# Design review: a minibinder against a VIT domain-containing protein

The target was a VIT domain-containing protein from a Pseudomonadota bacterium, possibly just one of its domains.

Target sequence: MMTITESKAHAVLIAAFLWLAIGTQFAQAQTSRNEVLDEVVIVDRSECAVIRVKFNLPVKYKNHFPETAGKELRVYLAPVAVTAEERQQVVRSEYFSPPDSDIVEIAEIIYEGRDVVEPYLTLLFAHPMKFSVKQGDDFRSVIISVYLPEAKNGCMP

Starting binder sequence: NDDDEAAADKREIAGMNAAEVKENIAIVRAQRKVLKQIGQQLRAQFRQSSSFEERAELRRAIEAVMKQQAKLWARLHRLLRQLKAQ

Predicted complex (target, then binder):
């Protein structure tokens, strides 16, 4: 049967195994930091949702497609990347977890900078929505208004 | 079929009092949160997959989730309109 010495050896091996398992959990928890997309805030109003997409660097809104309605909205951007680090950041792709809203169901929010002629933001809706897009006045954000089908007065509070 | 489901949904909601409408709004919000989490997990698996068969299966599952998300969105709005009318 096992001796006291063998019992101590098993306890040491078990403790080492638990130590390794803890270490691997920490490593896996560090993977999802966004460098271009800062924050996405949705404010629900009576007939619309106002989505503000904030960036970690200056961004000029160029145009978007489709113009007024659809399921997949692409917003074309001109990021102002000054440092070498920023230039490397803006040529990558980033995924952002969509916030909750009673007005809009967003399936994905993606910044696409990799292997593209122009960088763009994609919002994929669960179903077609009517929208408008404009430049954030801080030149570090874009504003997307998404309208209920029955909206009569736009995005009034 | 989808038209039949929408008509049945409208009839169910029309028969609710204010307390029932509020309770069902809370239920639908919780269902939307769970379904959103499932959709995000499926999309993350799709992005990590290199298998043609696995990606095809995940694409079908993602599409099914989006279809259910659209149905829950419609139900939530019917409930919200009903509550406003009362």
């Amino acid at each position: 049967m096992m001796t006291i010495t063998e019992s101590k050896a098993h306890a040491v091996l078990i403790a080492a195994f638990l130590w390794l398992a803890i270490g691997t959990q920490f490593a896996q928890a560090q993977t999802s930091r966004n460098e271009v997309l800062d924050e996405v805030v949705i404010v629900d109003r009576s007939e619309c949702a106002v989505i503000r997409v904030k960036f970690n660097l200056p961004v000029k809104y160029k145009n978007h497609f489709p113009e007024t309605a659809g399921k997949e909205l692409r917003v074309y951007l001109a990021p102002v990347a000054v440092t070498a680090e920023e230039r490397q950041q803006v040529v990558r792709s980033e995924y952002f977890s969509p916030p909750d809203s009673d007005i809009v169901e967003i399936a994905e929010i993606i910044y696409e900078g990799r292997d593209v002629v122009e960088p763009y933001l994609t919002l994929l809706f669960a179903h077609p929505m009517k929208f408008s897009v404009k430049q954030g006045d801080d030149f570090r954000s874009v504003i997307i208004s998404v309208y209920l089908p029955e909206a009569k007065n736009g995005c009034m509070p | 079929n989808d038209d039949d489901e929408a008509a049945a949904d409208k009839r169910e909601i029309a028969g609710m009092n204010a307390a029932e409408v509020k309770e069902n709004i809370a239920i639908v919000r919780a269902q939307r949160k769970v379904l959103k989490q499932i959709g995000q997990q499926l999309r993350a698996q799709f992005r990590q997959s290199s298998s043609f068969e696995e990606r095809a299966e995940l694409r079908r599952a993602i599409e099914a989730v989006m279809k259910q998300q659209a149905k829950l969105w419609a139900r939530l709005h019917r409930l919200l309109r009903q509550l406003k009318a009362q």

All structures and outcomes here were predicted by computer, and none was measured in an experiment.

## Arg29Val

Once Arg29Val was introduced, the binder was predicted to bind far more weakly than the starting design. Arg29, in the binder's second helix, had formed a salt bridge with Asp102 in a target loop. Valine is short and uncharged, so it could not replace that pairing, and the candidate could not be placed reliably on the target.

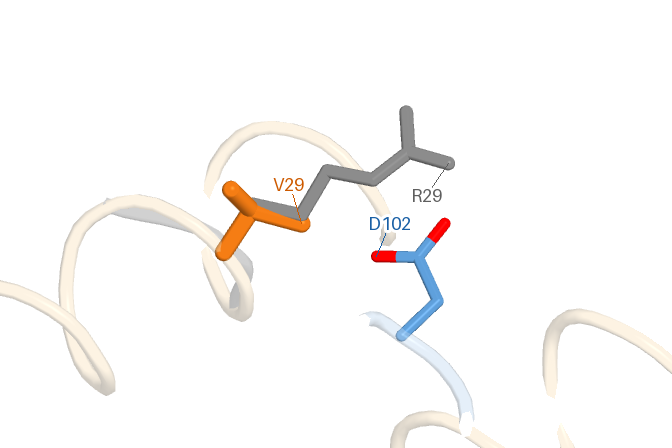
Arg29Val beside target Asp102, with the old side chain in gray, the new one in orange and target residues in blue. Only one of the repeated predictions is pictured each time, with dashes for its possible hydrogen bonds; some don't hold up in repeat predictions, and the text doesn't count them.

## Arg29Leu and Lys36Met

Predicted binding after Arg29Leu and Lys36Met was far weaker, with no dependable binding position. Binder Lys36, also in helix 2, had lain against target Pro98, hydrogen-bonded to the backbone of Pro98 and Pro99, and formed a salt bridge with Asp100. The two swaps removed positive charges facing the same acidic loop, though their separate costs could not be told apart.

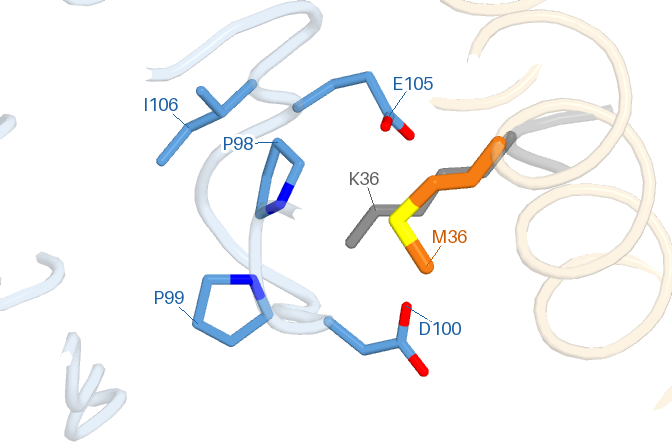
Lys36Met with target Pro98, Pro99, Asp100, Glu105 and Ile106.

## Lys36Tyr

The modelled interaction of the Lys36Tyr candidate lost much of its strength against the starting design, and its placement was uncertain. Tyrosine can stack on proline and donate a hydrogen bond, but that was apparently no substitute for a flexible, charged side chain that reached both the target's backbone and Asp100.

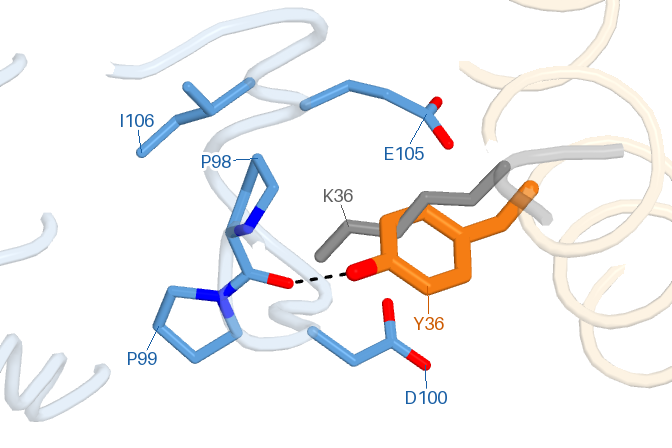
Lys36Tyr near target Pro98, Pro99 and Asp100.

## Lys36Asp

Relative to the starting design, Lys36Asp greatly weakened the predicted association, leaving no trustworthy pose. Aspartate could not donate lysine's hydrogen bonds, and it brought a negative charge toward target Asp100. Repulsion may have contributed, but neutral tyrosine had also fared badly, so losing the lysine was the simpler explanation.

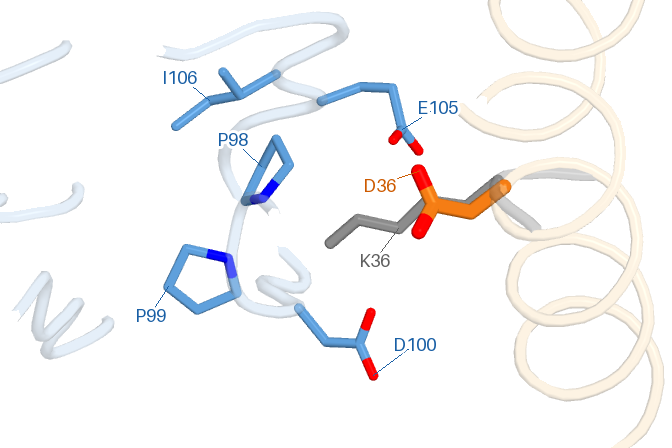
Lys36Asp near target Pro98, Pro99 and Asp100.

## Arg32Glu

The Arg32Glu candidate was compared with the starting design, and its predicted binding was far worse. From binder helix 2, Arg32 had hydrogen-bonded to the backbone of target Ser101 and formed a salt bridge with Glu105. Glutamate could supply neither contact, which probably explained why no convincing complex emerged.

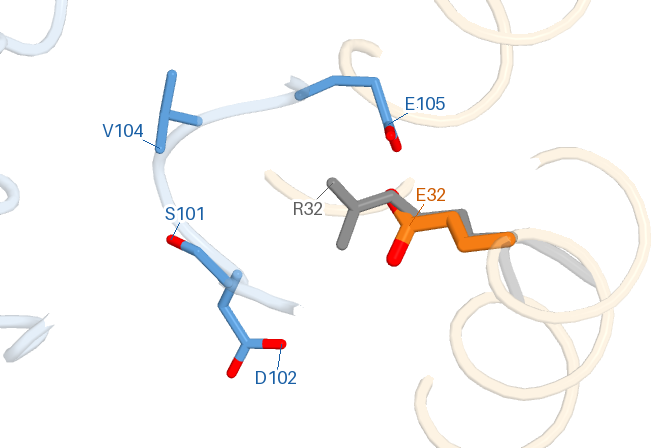
Arg32Glu with target Ser101, Asp102, Val104 and Glu105.

## Arg32Ile and Lys36Phe

With Arg32Ile and Lys36Phe in place, the binder became a much weaker one in the prediction, and it shifted on the target. Ile32 only grazed target Glu105, while Phe36 lay against that residue instead of holding the Pro98 to Asp100 stretch.

Binder Arg29 gained contacts with Asp102, and Trp73 traded its hydrogen bond to the backbone of Ile103 for one to Glu105. Binder Arg47 lost its salt bridge with Glu108, and Gln69 no longer rested on Glu105. The hydrophobic pair seemed unable to hold this polar loop in the original arrangement.

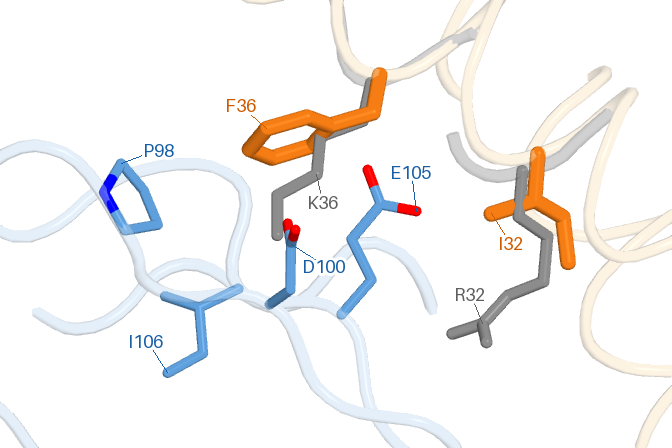
Arg32Ile and Lys36Phe with target Pro98, Asp100, Glu105 and Ile106.

## Arg29Phe

Binding after Arg29Phe was computed to be far weaker, and the binder's position was unresolved. Phenylalanine restored the bulk that valine lacked but still could not pair with target Asp102. This suggested that position 29 depended on charge more than size.

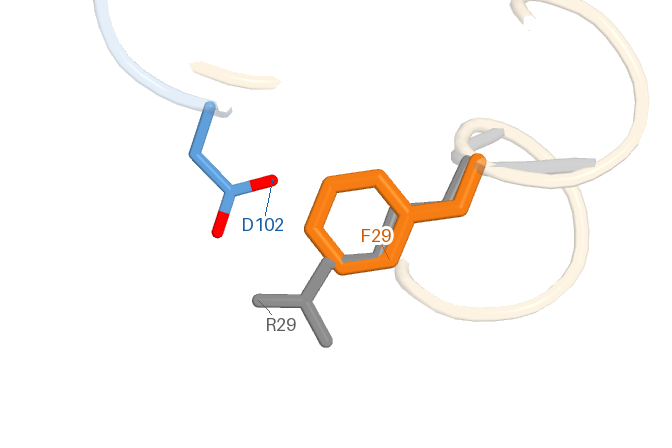
Arg29Phe beside target Asp102.

## Arg32Tyr

The Arg32Tyr candidate's predicted interaction fell far below that of the starting design, without a credible pose. Tyrosine could in principle hydrogen-bond to target Ser101, but could not form the salt bridge with Glu105. Since neutral and acidic replacements both did poorly, arginine's positive charge and reach probably mattered here.

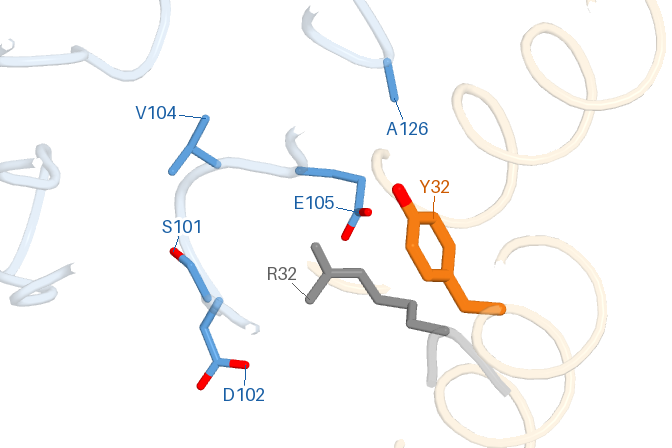
Arg32Tyr with target Ser101, Asp102, Glu105 and Ala126.

## Lys36Glu and Gln40Phe

Against the starting design, Lys36Glu and Gln40Phe sharply weakened the modelled association, and no reliable placement was found. Binder Gln40, a helical turn beyond Lys36, had only brushed target Pro98. Losing the lysine could have accounted for the result, so this candidate said little about phenylalanine at position 40.

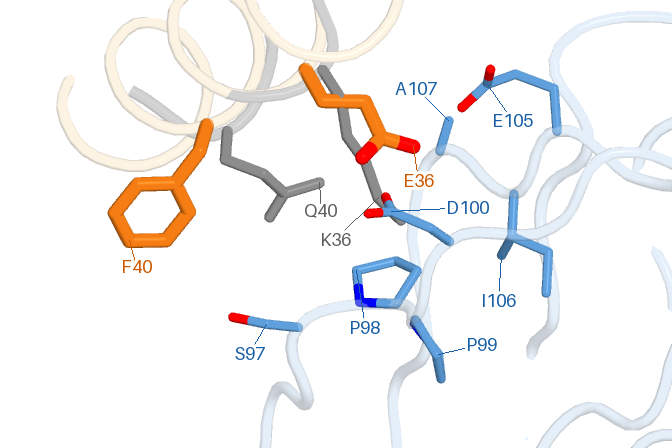
Lys36Glu and Gln40Phe along the target stretch from Ser97 to Asp100.

## Arg43Asn

When the Arg43Asn candidate was set against the starting design, its predicted binding was better, and it became the best design so far. Arg43, in binder helix 2, had lain against Glu108 on a target strand and formed a salt bridge with it. Asparagine kept the close contact but lost the bridge.

The contacts did not explain the gain. Binder Arg47 had also paired with Glu108 in the starting design, which may have made a second charge dispensable.

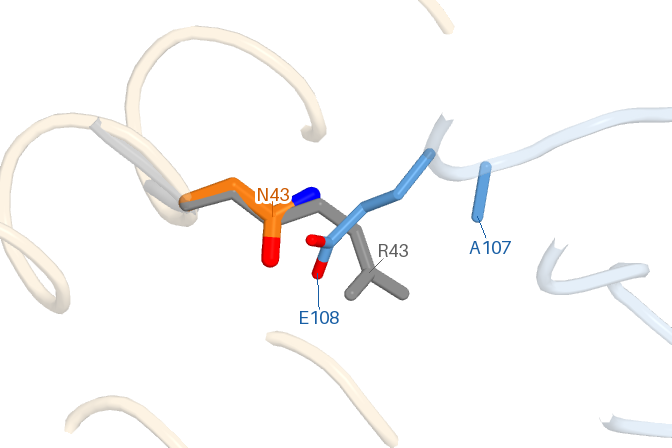
Arg43Asn beside target Ala107 and Glu108.

## Leu76Lys

Once Leu76Lys was added to the Asn43 design, the binder was expected to bind far more weakly, and its pose became uncertain. Leu76, in binder helix 3, had rested against target Asp102. Lysine might seem a natural partner for aspartate, but binder Arg29 already filled that role. The swap may have crowded positive charges together or removed useful nonpolar packing.

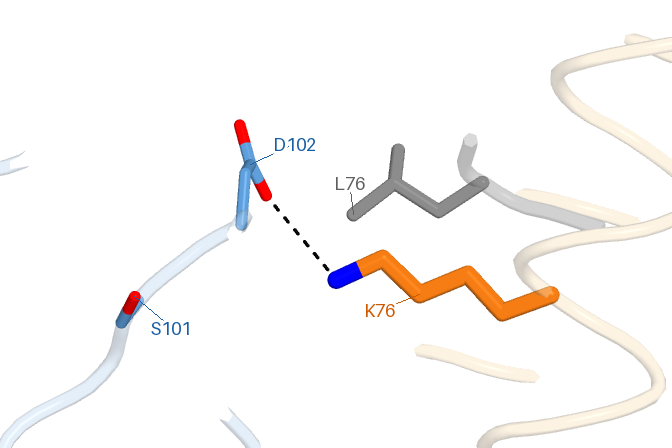
Leu76Lys beside target Ser101 and Asp102.

## Trp73Met

Modelled binding after Trp73Met was weaker than that of the best design so far. Trp73, in binder helix 3, had hydrogen-bonded to the backbone of target Ile103 and nestled against His127, Met129, Leu148 and Pro149. Methionine instead touched Ile103, Val104 and Glu105, while binder Lys36 lost its packing on Pro98 and gained a salt bridge with Glu105. The broad indole ring and its NH donor probably joined these target loops in a way that methionine could not.

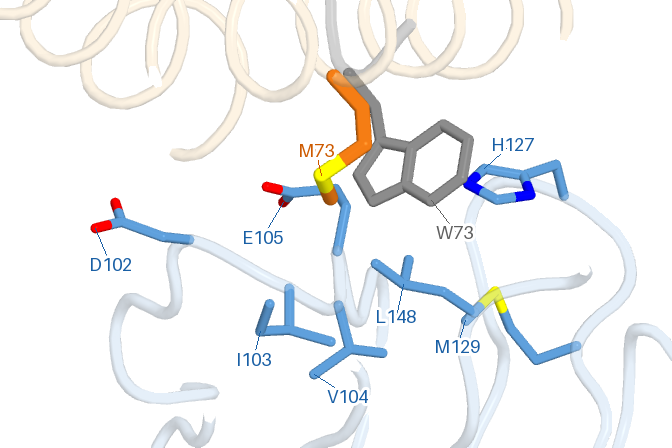
Trp73Met among target Ile103, Val104, Glu105, His127, Met129 and Leu148.

## Gln48Arg

The Gln48Arg candidate's interaction kept about the same predicted strength as the best design so far, and the swap was not retained. Neither residue at this helix 2 position made steady contact with the target. Binder Lys36 exchanged its Pro98 and Pro99 contacts for packing on Asp100, a salt bridge with Glu105 and a hydrogen bond to the backbone of Ile106. The lysine thus appeared to have more than one workable set of partners.

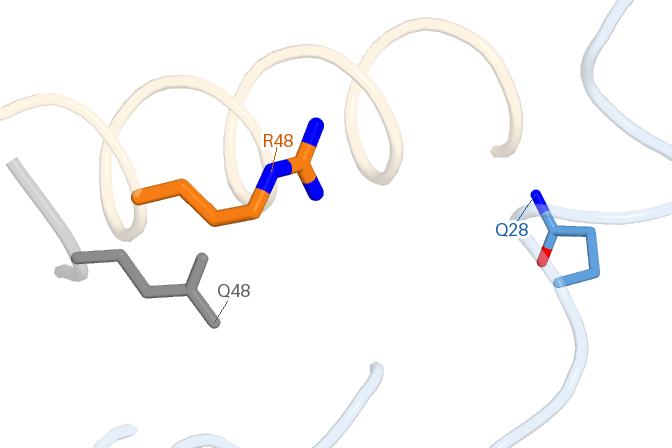
Gln48Arg with target Gln28.

## Ile38Ala and Gln40Arg

Relative to the best design so far, Ile38Ala and Gln40Arg left the predicted association about the same, and neither was kept. Position 38, in binder helix 2, had no steady target contact before or after. Arg40 settled against target Ser97, which glutamine had only skimmed. Binder Lys36 again turned toward Glu105 and Ile106, losing its hydrogen bonds to Pro98 and Pro99 and its salt bridge with Asp100, so gains and losses may have cancelled.

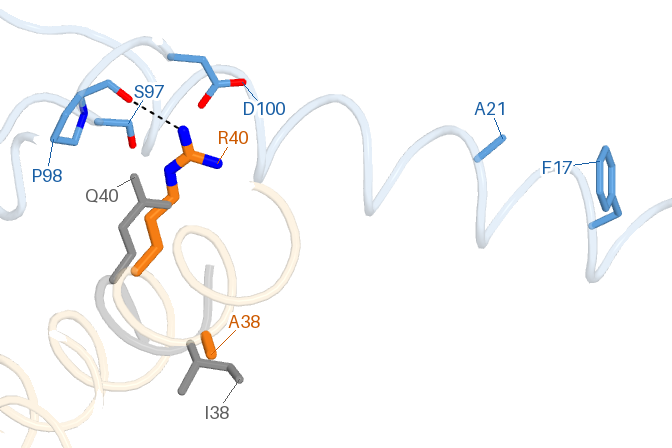
Ile38Ala and Gln40Arg with target Phe17, Ala21, Ser97, Pro98 and Asp100.

## Gln37Arg and Asn43Arg

The candidate with Gln37Arg and Asn43Arg was judged to bind better in the prediction, and it replaced the Asn43 design as the best design so far. Restoring binder Arg43 recovered the salt bridge with target Glu108. Position 37, in helix 2, made no steady target contact as either residue, although nearby binder Lys33 now lay against target Asp100.

Because position 43 was back to its original residue, this candidate differed from the start only by Gln37Arg, which pointed to that swap as useful. Longer-range attraction to the acidic loop was a plausible reason, but no direct contact established it.

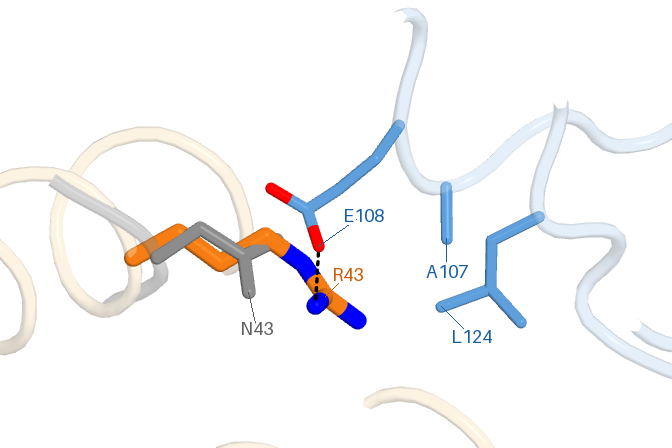
Asn43Arg with target Ala107, Glu108 and Leu124.

## Arg43Lys and Ala70Val

Once Arg43Lys and Ala70Val were introduced, the binder was predicted to be weaker than the best design so far, and both were dropped. Lys43 lay against target Ala107 and Glu108 and hydrogen-bonded to the backbone of Ala107, but made no salt bridge. In binder helix 3, Val70 added a contact with target Ala126 to alanine's contact with His127, while Met66 lost its packing on Leu124.

The bulkier valine may have disturbed that fit. Neither swap was tested alone, and the earlier asparagine result cautioned against blaming the lost salt bridge.

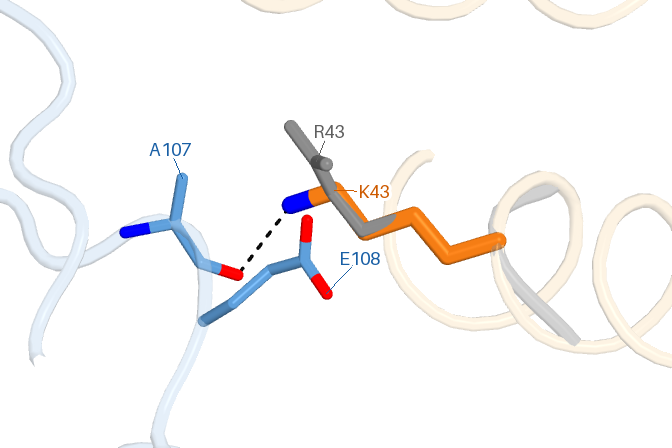
Arg43Lys beside target Ala107 and Glu108.

## The resulting design

The best design overall carried Gln37Arg as its only change. It had a confidently modelled interface and was predicted to bind far better than the start.

Its sequence: NDDDEAAADKREIAGMNAAEVKENIAIVRAQRKVLKRIGQQLRAQFRQSSSFEERAELRRAIEAVMKQQAKLWARLHRLLRQLKAQ

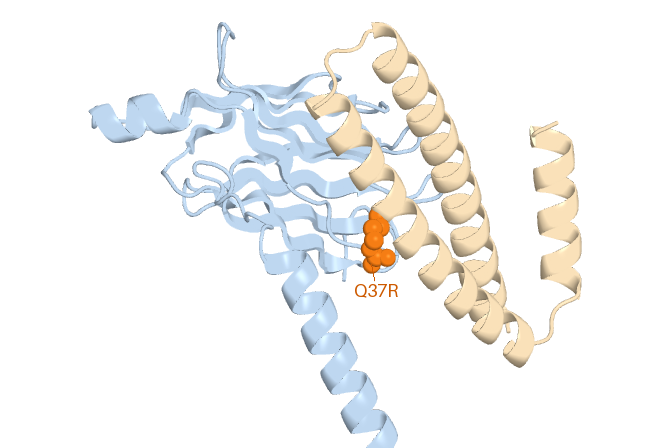
The whole complex, with the target in pale blue, the binder in pale orange and the changed side chain, Arg37, as orange spheres.

## What this target wants from a binder

The predictions favored long, positively charged side chains on binder helix 2 facing the target's acidic loop: Arg29 for Asp102, Arg32 for Ser101 and Glu105, and Lys36 for Pro98 to Asp100. Every candidate with an aliphatic, aromatic or acidic replacement at these positions fared far worse. Arginine was also favored at 37, despite having no steady contact. Position 43 accepted asparagine or arginine against target Glu108. Binder Arg47, never varied, also paired with Glu108 and lay against Tyr95.

On helix 3, the predictions favored Trp73 for its backbone hydrogen bond and its packing against target His127, Met129 and Pro149, and Leu76 against Asp102. Small Ala70 beside His127 was the safer choice, on less direct evidence. Binder Met66, Gln69, His77 and Arg81 also made contacts, but their preferences went untested.

The predictions argued against stripping charge from positions 29, 32 and 36, replacing the tryptophan with methionine, or adding positive charge indiscriminately. Arginine at 48, or at 40 alongside Ile38Ala, brought no clear gain, and lysine at 76 was predicted to cost a great deal.